# Designing a minibinder for a Dyella solisilvae DUF3077 protein

The target is a DUF3077 domain-containing protein from Dyella solisilvae.

Target sequence: MQTERTHPVSHALVVARACAELALEAETEGSFARPLAASLSVAASDAAGRLKAFLSTHGDTISPDLVHRSFQAQSDLAAIAQFAGLVLTYTSTPRDGSYLAKIVRHTANHAVECLSRVEEVCNL

Starting binder sequence: MKKFLKKLLKKVKKLKPKEIKKEIRDFAKEAKKIVKELSSQDVQDIMLFLVDVIRYLEERIKKTDDPEEKKIMQETIDESLQDIADLYDLKNG

Co-folded model of the target and the binder:
């Protein structure tokens, strides 16, 4: 992972791709390990926050379509944080993290689709 | 949809455990009936609402002494987790 400050859209795209890949692995293994879920929840929450800040300050510099796509991705990343976070907070019964991993993967793939378009059009 | 779900969550927080169980069960049943007609965003919002219900009930159980009320809330949590999975599968299957 690069340590350089990257554009919020590019950063969010890297996070969304990582979420999709690691959630697929968790789904395939039939479990969603708590350390992994914690990492994805934190990363997704951070990416959503940075994307939100970008839209608030620079949203008028890109087309309404790209603003819409960026908002969709922000919503997706916030949702990923919540779904992965549920792994950490639900402790009352045996866990089937496979469904949560599947949901995270699906949500992350949608975010990737949205952000890839924004990154392409904006030459990021 | 988000405004409706926020209002529903506020209502749920004011209900007794038995009433919460019935309310969530009825809501999830109706959502499943119309899931194919809902947008992907609406389904996601509903699934996130159920996450909020689960989180709320987990915290409420810690503050509840009555074993029957704890059992009812735990049953509602378990059903809500299944409802999230069902909604996902119905929308995307």
């Amino acid at each position: 992972m690069q340590t350089e400050r990257t554009h919020p859209v590019s950063h969010a795209l890297v996070v969304a791709r990582a979420c999709a890949e690691l959630a697929l692995e968790a789904e395939t293994e039939g479990s969603f390990a708590r350390p992994l879920a914690a990492s994805l929840s934190v990363a997704a929450s951070d990416a959503a926050g940075r994307l939100k800040a970008f839209l608030s300050t620079h949203g008028d510099t890109i087309s309404p379509d790209l603003v819409h796509r960026s908002f969709q991705a922000q919503s997706d990343l916030a949702a990923i944080a919540q779904f992965a976070g549920l792994v950490l907070t639900y402790t009352s019964t045996p866990r089937d993290g496979s469904y949560l991993a599947k949901i995270v993967r699906h949500t992350a793939n949608h975010a990737v689709e949205c952000l890839s378009r924004v990154e392409e059009v904006c030459n990021l | 949809m988000k405004k409706f779900l926020k209002k529903l969550l506020k209502k749920v927080k004011k209900l007794k455990p038995k009433e919460i169980k019935k309310e969530i069960r009825d809501f999830a049943k109706e959502a499943k009936k119309i899931v194919k007609e809902l947008s992907s965003q609406d389904v996601q919002d509903i699934m996130l609402f159920l996450v909020d219900v689960i989180r709320y009930l987990e915290e409420r159980i810690k503050k509840t002494d009555d074993p029957e009320e704890k059992k009812i809330m735990q049953e509602t949590i378990d059903e809500s987790l299944q409802d999230i999975a069902d909604l996902y599968d119905l929308k995307n299957g």

All structures here, and all verdicts on whether a change helps, harms or maintains binding, are computed rather than measured.

1. What happens when the binder takes Q44V and D78T, given that Q44 rests against the target's A79 and D78 hydrogen-bonds to the target's Y90? Computed binding goes down sharply, so the starting design remains the incumbent, the best so far and the basis for the next design. The variant has no reliable placement on the target. Both new side chains branch close to the backbone, which may suit the binder's helices poorly.

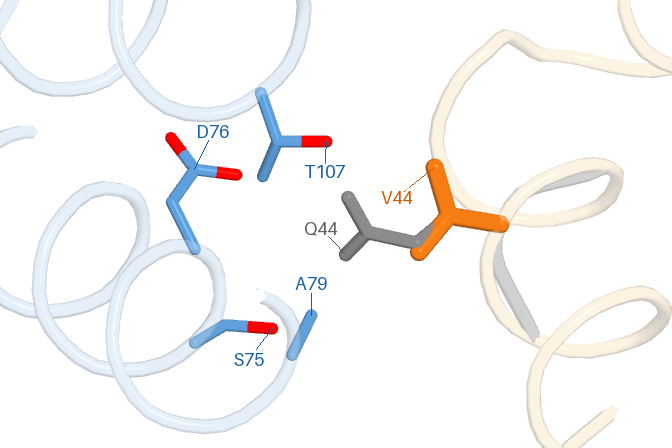
Q44V is laid onto the incumbent's pose, with the old side chain in gray, the new one in orange, and target residues S75, D76, A79 and T107 in blue. Here and below, any dashes link polar atoms that lie close in one sampled model; the description keeps to bonds found in a majority of the models.

2. The binder's V51 touches the target's F83 and L86, while its Y88 lies against the target's K102, I103 and H106. How do the larger side chains of V51M and Y88W fare? This design comes out far behind in the prediction. Its bound arrangement is uncertain; either change might crowd a surface that is already snugly covered.

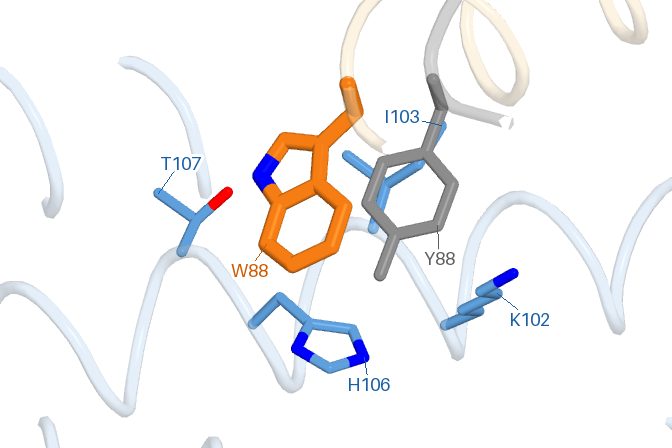
Y88W is shown with target residues K102, I103, H106 and T107.

3. What about V51Y, at the valine facing the target's F83 and L86, together with L81V, at a leucine touching the target's Y90? The pair is expected to reduce affinity greatly. No dependable complex emerges, but tyrosine may be too bulky at the first site, and valine too short at the second.

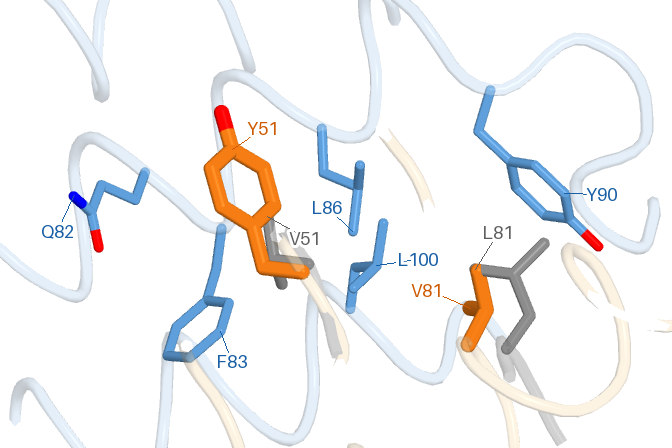
V51Y and L81V appear with target residues Q82, F83, L86, Y90 and L100.

4. Q44H replaces the glutamine on the target's A79, and D89E lengthens an aspartate that only grazes the target's Y99 and K102. Which way does the prediction move? The design is predicted to bind far more weakly. Both positions stay polar, and without a trustworthy pose the contacts offer no explanation.

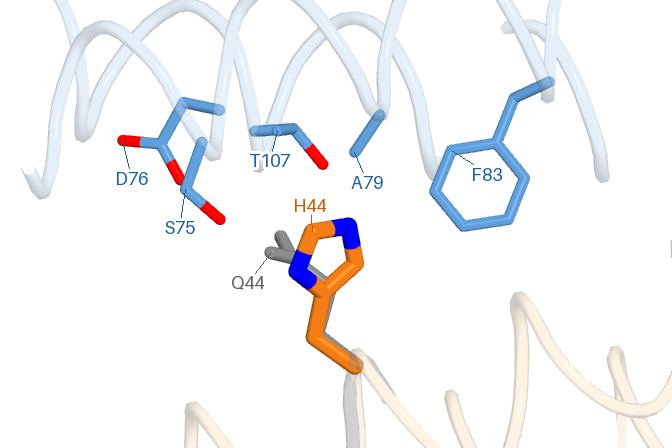
Q44H is overlaid on the incumbent's pose near target residues S75, D76, A79 and F83.

5. How does V51Y, over the target's F83 and L86, do alongside Q74E, which alters a glutamine hydrogen-bonded to the target's S92? Computed binding falls steeply, and the binder cannot be placed with confidence. Tyrosine at 51 has now lost with two different partners, which suggests a size limit there, although the added negative charge may also matter.

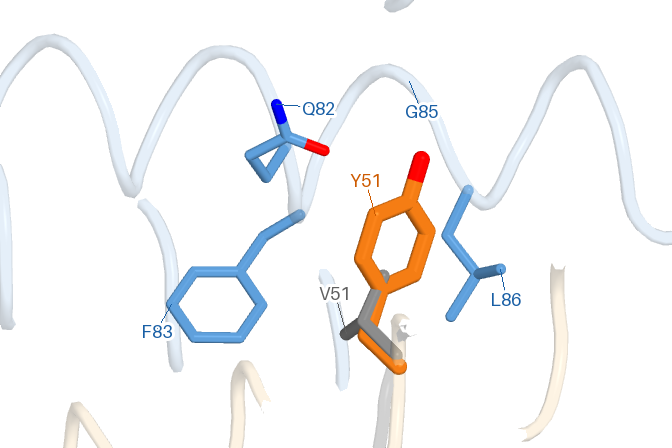
V51Y is laid onto the incumbent's pose beside target residues Q82, F83, G85 and L86.

6. The binder's R55 hydrogen-bonds to both the side chain and backbone of the target's Q82, and its Y88 covers the target's K102, I103 and H106. What do R55N and Y88F do? The design is predicted to bind much more tightly and becomes the incumbent, carrying both changes forward. N55 hydrogen-bonds to the target's T89 instead, while F88 keeps the tyrosine's neighbors. Dropping the hydroxyl may make the ring easier to bury, and a short amide may be easier to hold in place than a flexible arginine. The credit cannot be divided between them.

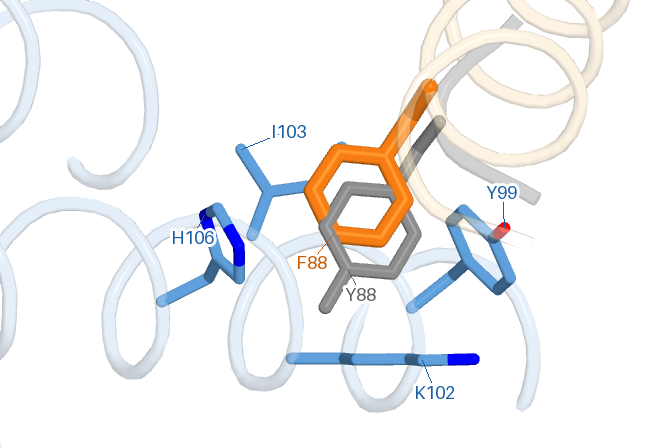
Y88F is shown among target residues Y99, K102, I103 and H106.

7. What follows from I77M and N92Y, where the isoleucine leans on the target's Y90 and the asparagine hydrogen-bonds to the target's H106? The pair is expected to enhance affinity, and both changes enter the incumbent. M77 stays against the target's Y90 and adds a hydrogen bond to it from the binder's backbone, and the binder's I54 now reaches that ring too. Y92 exchanges the hydrogen bond for packing against the target's H106. Fuller coverage of these two target rings plausibly explains the gain.

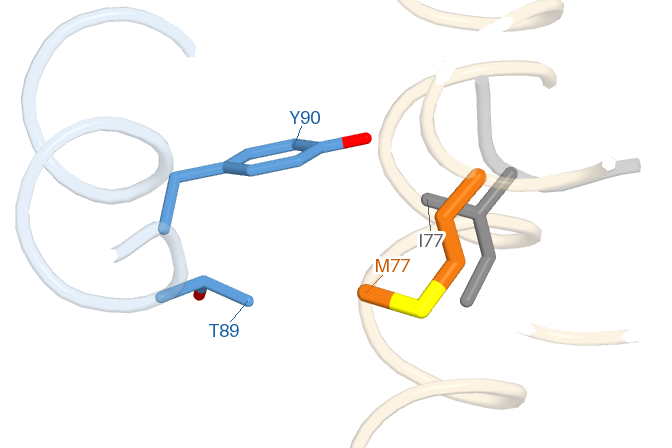
I77M appears beside target residues T89 and Y90.

8. In this incumbent, Q74 and D78 only brush the target's Y90. How does it respond to Q74L and D78S? Computed binding drops a long way, and neither change is kept. L74 makes no lasting contact with the target, and S78 still only skims the target's Y90. Such small differences do not account for the loss.

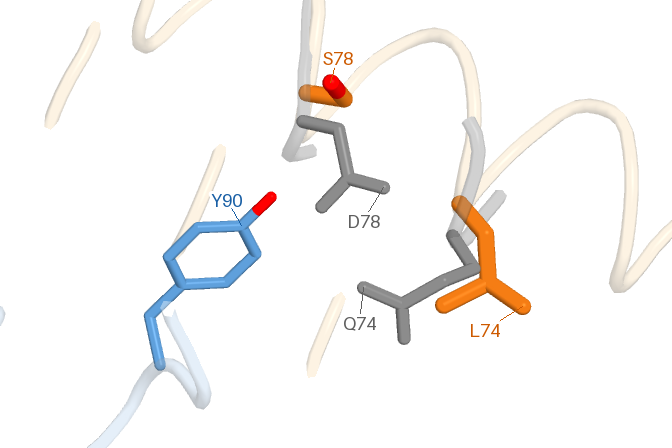
D78S and Q74L are shown with target residue Y90.

9. L48Y enlarges a leucine nestled against the target's A79, Q82 and F83, while F88A removes the ring on the target's K102, I103 and H106. What is the net effect? The design is predicted to bind much more weakly and has no convincing bound pose. Alanine probably leaves the ring's patch uncovered, and tyrosine may not fit the leucine's space.

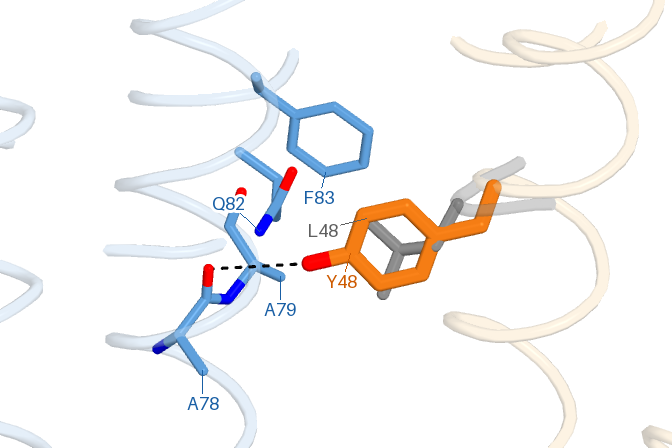
L48Y is drawn with target residues A78, A79, Q82 and F83.

10. What comes of E58N and T76I, when the glutamate rests on the target's T89 and the threonine has no consistent target contact? Predicted affinity is essentially unchanged, so the incumbent stays. N58 still lies against the target's T89, and I76 remains out of contact. Position 58 apparently does not need its negative charge here.

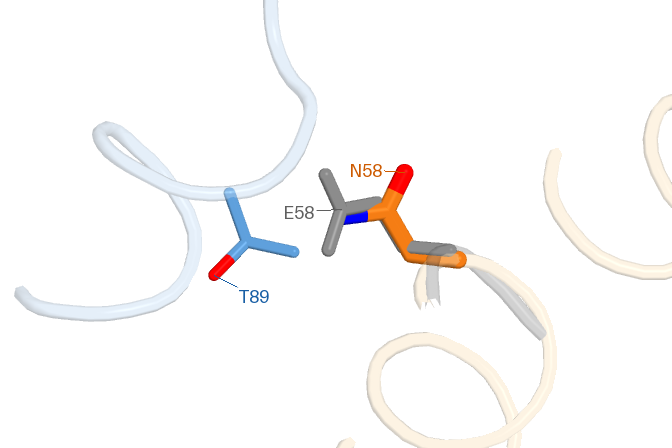
E58N appears next to target residue T89.

11. Suppose L48Y, at the leucine on the target's A79, Q82 and F83, is paired with Q74M, at the glutamine just reaching the target's Y90. Where does this design land? It comes out far behind in the prediction, with no settled position on the target. F88 is intact this time, which adds to the suspicion that tyrosine is too large at 48, though every design altering Q74 has also lost.

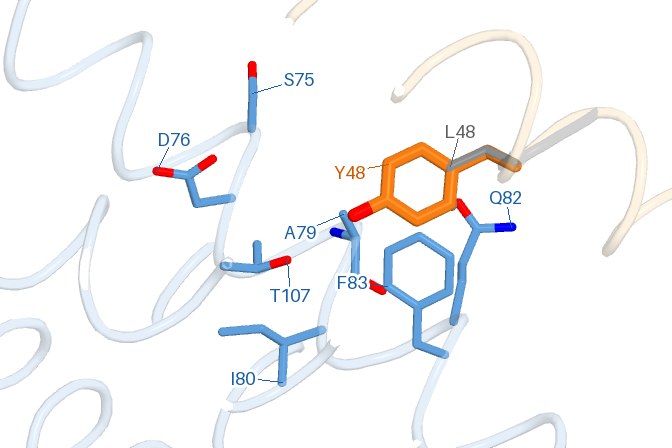
L48Y is superimposed on the incumbent's pose among target residues including A79, I80, Q82 and F83.

12. How do D78E and F88V compare with an aspartate that lightly touches the target's Y90 and a ring that spans the target's K102, I103 and H106? They are expected to reduce affinity substantially. The modelled complex is too uncertain to read contacts from. Valine is hydrophobic, but probably too short to stand in for phenylalanine.

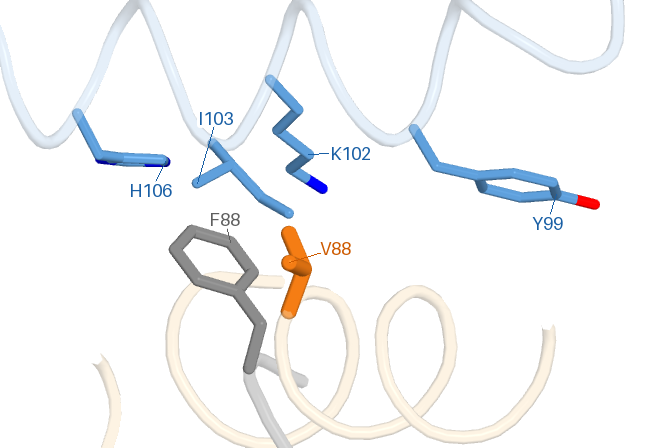
F88V is shown with target residues Y99, K102, I103 and H106.

13. The binder's M77 meets the target's Y90 through packing and a backbone hydrogen bond, and its F88 sits on the target's K102, I103 and H106. What happens with M77R and F88M? Computed binding goes far down. R77 keeps the packing but loses the hydrogen bond, and M88 no longer touches the target's K102. The target's I103 also loses the binder's M47 as a partner and gains its I84. A flexible chain at 88 may cover this patch less well than a flat ring, and the charge at 77 may add a cost.

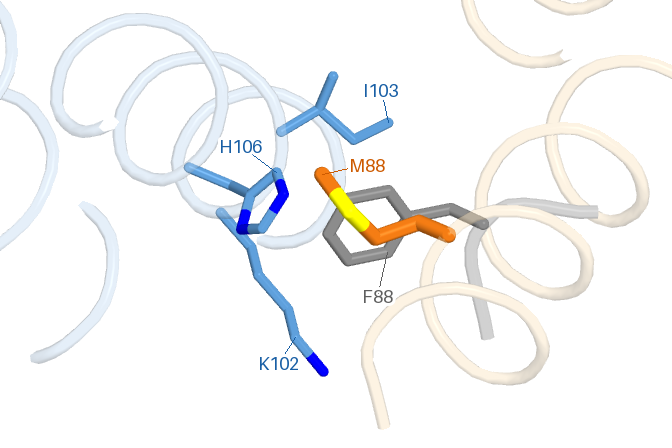
F88M appears with target residues K102, I103 and H106.

14. What do V51I and I54K bring, given that the valine contacts the target's F83 and L86 and the isoleucine contacts the target's L86 and Y90? This design is predicted to bind far more weakly, and no reliable pose is found. Lysine would put a charge against a largely nonpolar surface, a likely penalty, and even one extra carbon at 51 might be unwelcome.

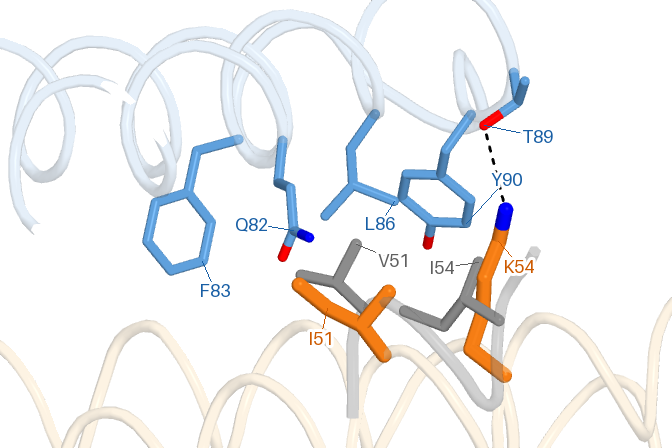
V51I and I54K are drawn with target residues Q82, F83, L86, T89 and Y90.

15. M77L replaces the methionine that touches and hydrogen-bonds to the target's Y90, and L81I reshapes a leucine on the target's Y90 and D96. How do these hydrophobic swaps fare? They come out behind in the prediction. L77 hardly reaches the target's Y90, I81 keeps that ring but loses the target's D96, and the binder's I54 slips off the ring. Side-chain reach and shape seem to matter here as well as hydrophobicity.

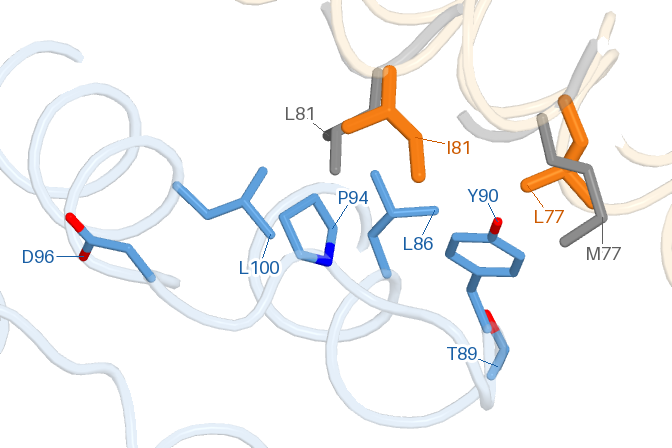
L81I and M77L are shown with target residues including L86, Y90, D96 and L100.

16. What results from E58T, at the glutamate on the target's T89, and F88L, at the ring on the target's K102, I103 and H106? The pair is expected to reduce affinity severely. T58 scarcely meets the target's T89 and L88 loses the target's K102, while the binder's M47 and Y92 part from the target's I103 and H106, respectively. The binder's L81 and Q82 gain contact with the target's Y99, but its D78 comes close to the target's like-charged D96. Losing the ring may let the helix shift unfavorably.

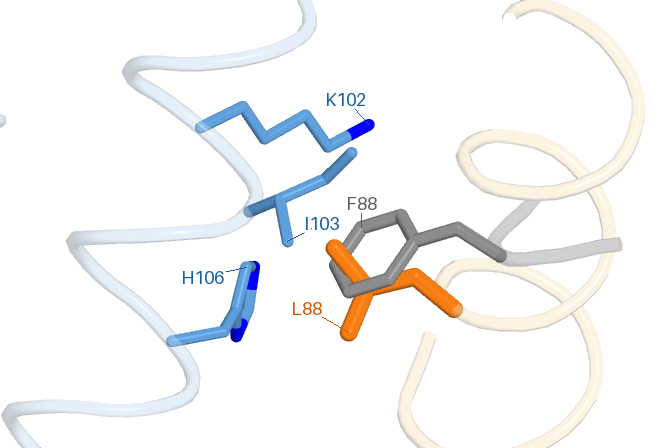
F88L appears among target residues K102, I103 and H106.

17. The binder's M47 bridges the target's F83 and I103, and its N55 hydrogen-bonds to the target's T89. What is the effect of M47L and N55T? Computed binding goes down, and the incumbent stands. L47 reaches only the target's F83, T55 loses the hydrogen bond, and the binder's L81 leaves the target's D96. Both replacements probably lack the reach of the residues they displace.

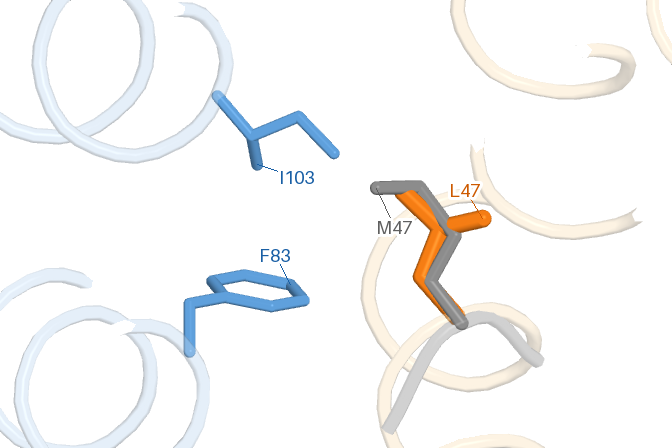
M47L is shown with target residues F83 and I103.

18. How do L81M and A85K perform, where the leucine touches the target's Y90 and D96 and the alanine rests on the target's Y99? The design comes out ahead in the prediction and becomes the incumbent. M81 keeps the leucine's contacts and extends to the target's L100. K85 stays on the target's Y99 and also lies against the target's D96, forming a salt bridge with it. Longer nonpolar reach and a complementary charge may both contribute, though neither is tested alone.

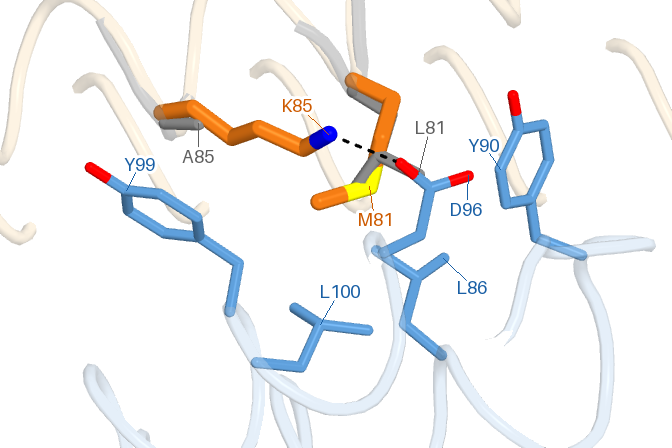
L81M and A85K appear with target residues L86, Y90, D96, Y99 and L100.

The best design overall carries R55N, I77M, L81M, A85K, Y88F and N92Y. It is predicted to bind much more tightly than the starting binder, and its interface is modelled with confidence.

Final binder sequence: MKKFLKKLLKKVKKLKPKEIKKEIRDFAKEAKKIVKELSSQDVQDIMLFLVDVINYLEERIKKTDDPEEKKIMQETMDESMQDIKDLFDLKYG

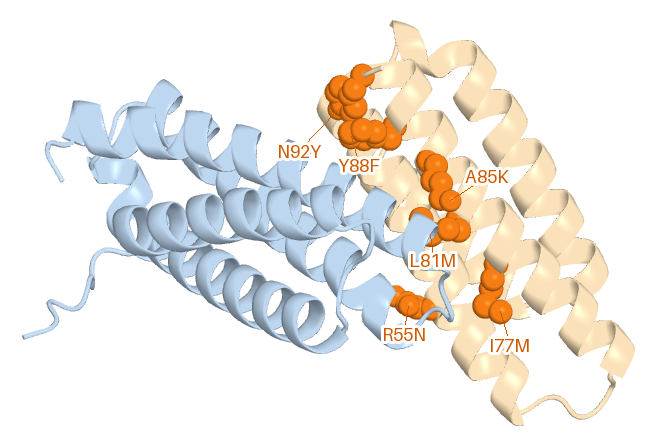
The whole final complex is shown with the target in pale blue, the binder in pale orange, and the side chains that differ from the start as orange spheres.

What does this target want from a binder? The predictions favor two helices presenting closely fitted hydrophobic side chains, edged with polar partners. Because the changes come in pairs, preferences at single positions remain inferences.

On the binder's third helix, M47, L48, V51 and I54 cover the target surface around A79, F83 and L86. The favored pattern is a long methionine at 47, leucine at 48, a small valine at 51 and a nonpolar residue at 54, with asparagine at 55 to hydrogen-bond to the target's T89.

On the fourth helix, the predictions favor unbranched methionines at 77 and 81 around the target's Y90, lysine at 85 opposite the target's D96, phenylalanine at 88 across the target's K102, I103 and H106, and tyrosine at 92 against that same histidine. In the final model, the binder's Q44, D78 and D89 add hydrogen bonds to the target's D76, Y90 and Y99, respectively, and D89 forms a salt bridge with the target's K102.

The predictions argue against extra bulk at binder positions 48 and 51, positive charge at 54 or 77, valine or isoleucine at 81, and tryptophan or a nonaromatic residue at 88. They also favor keeping the binder's Q44, Q74 and D78: their contacts can look modest, yet every design that alters one comes out far behind.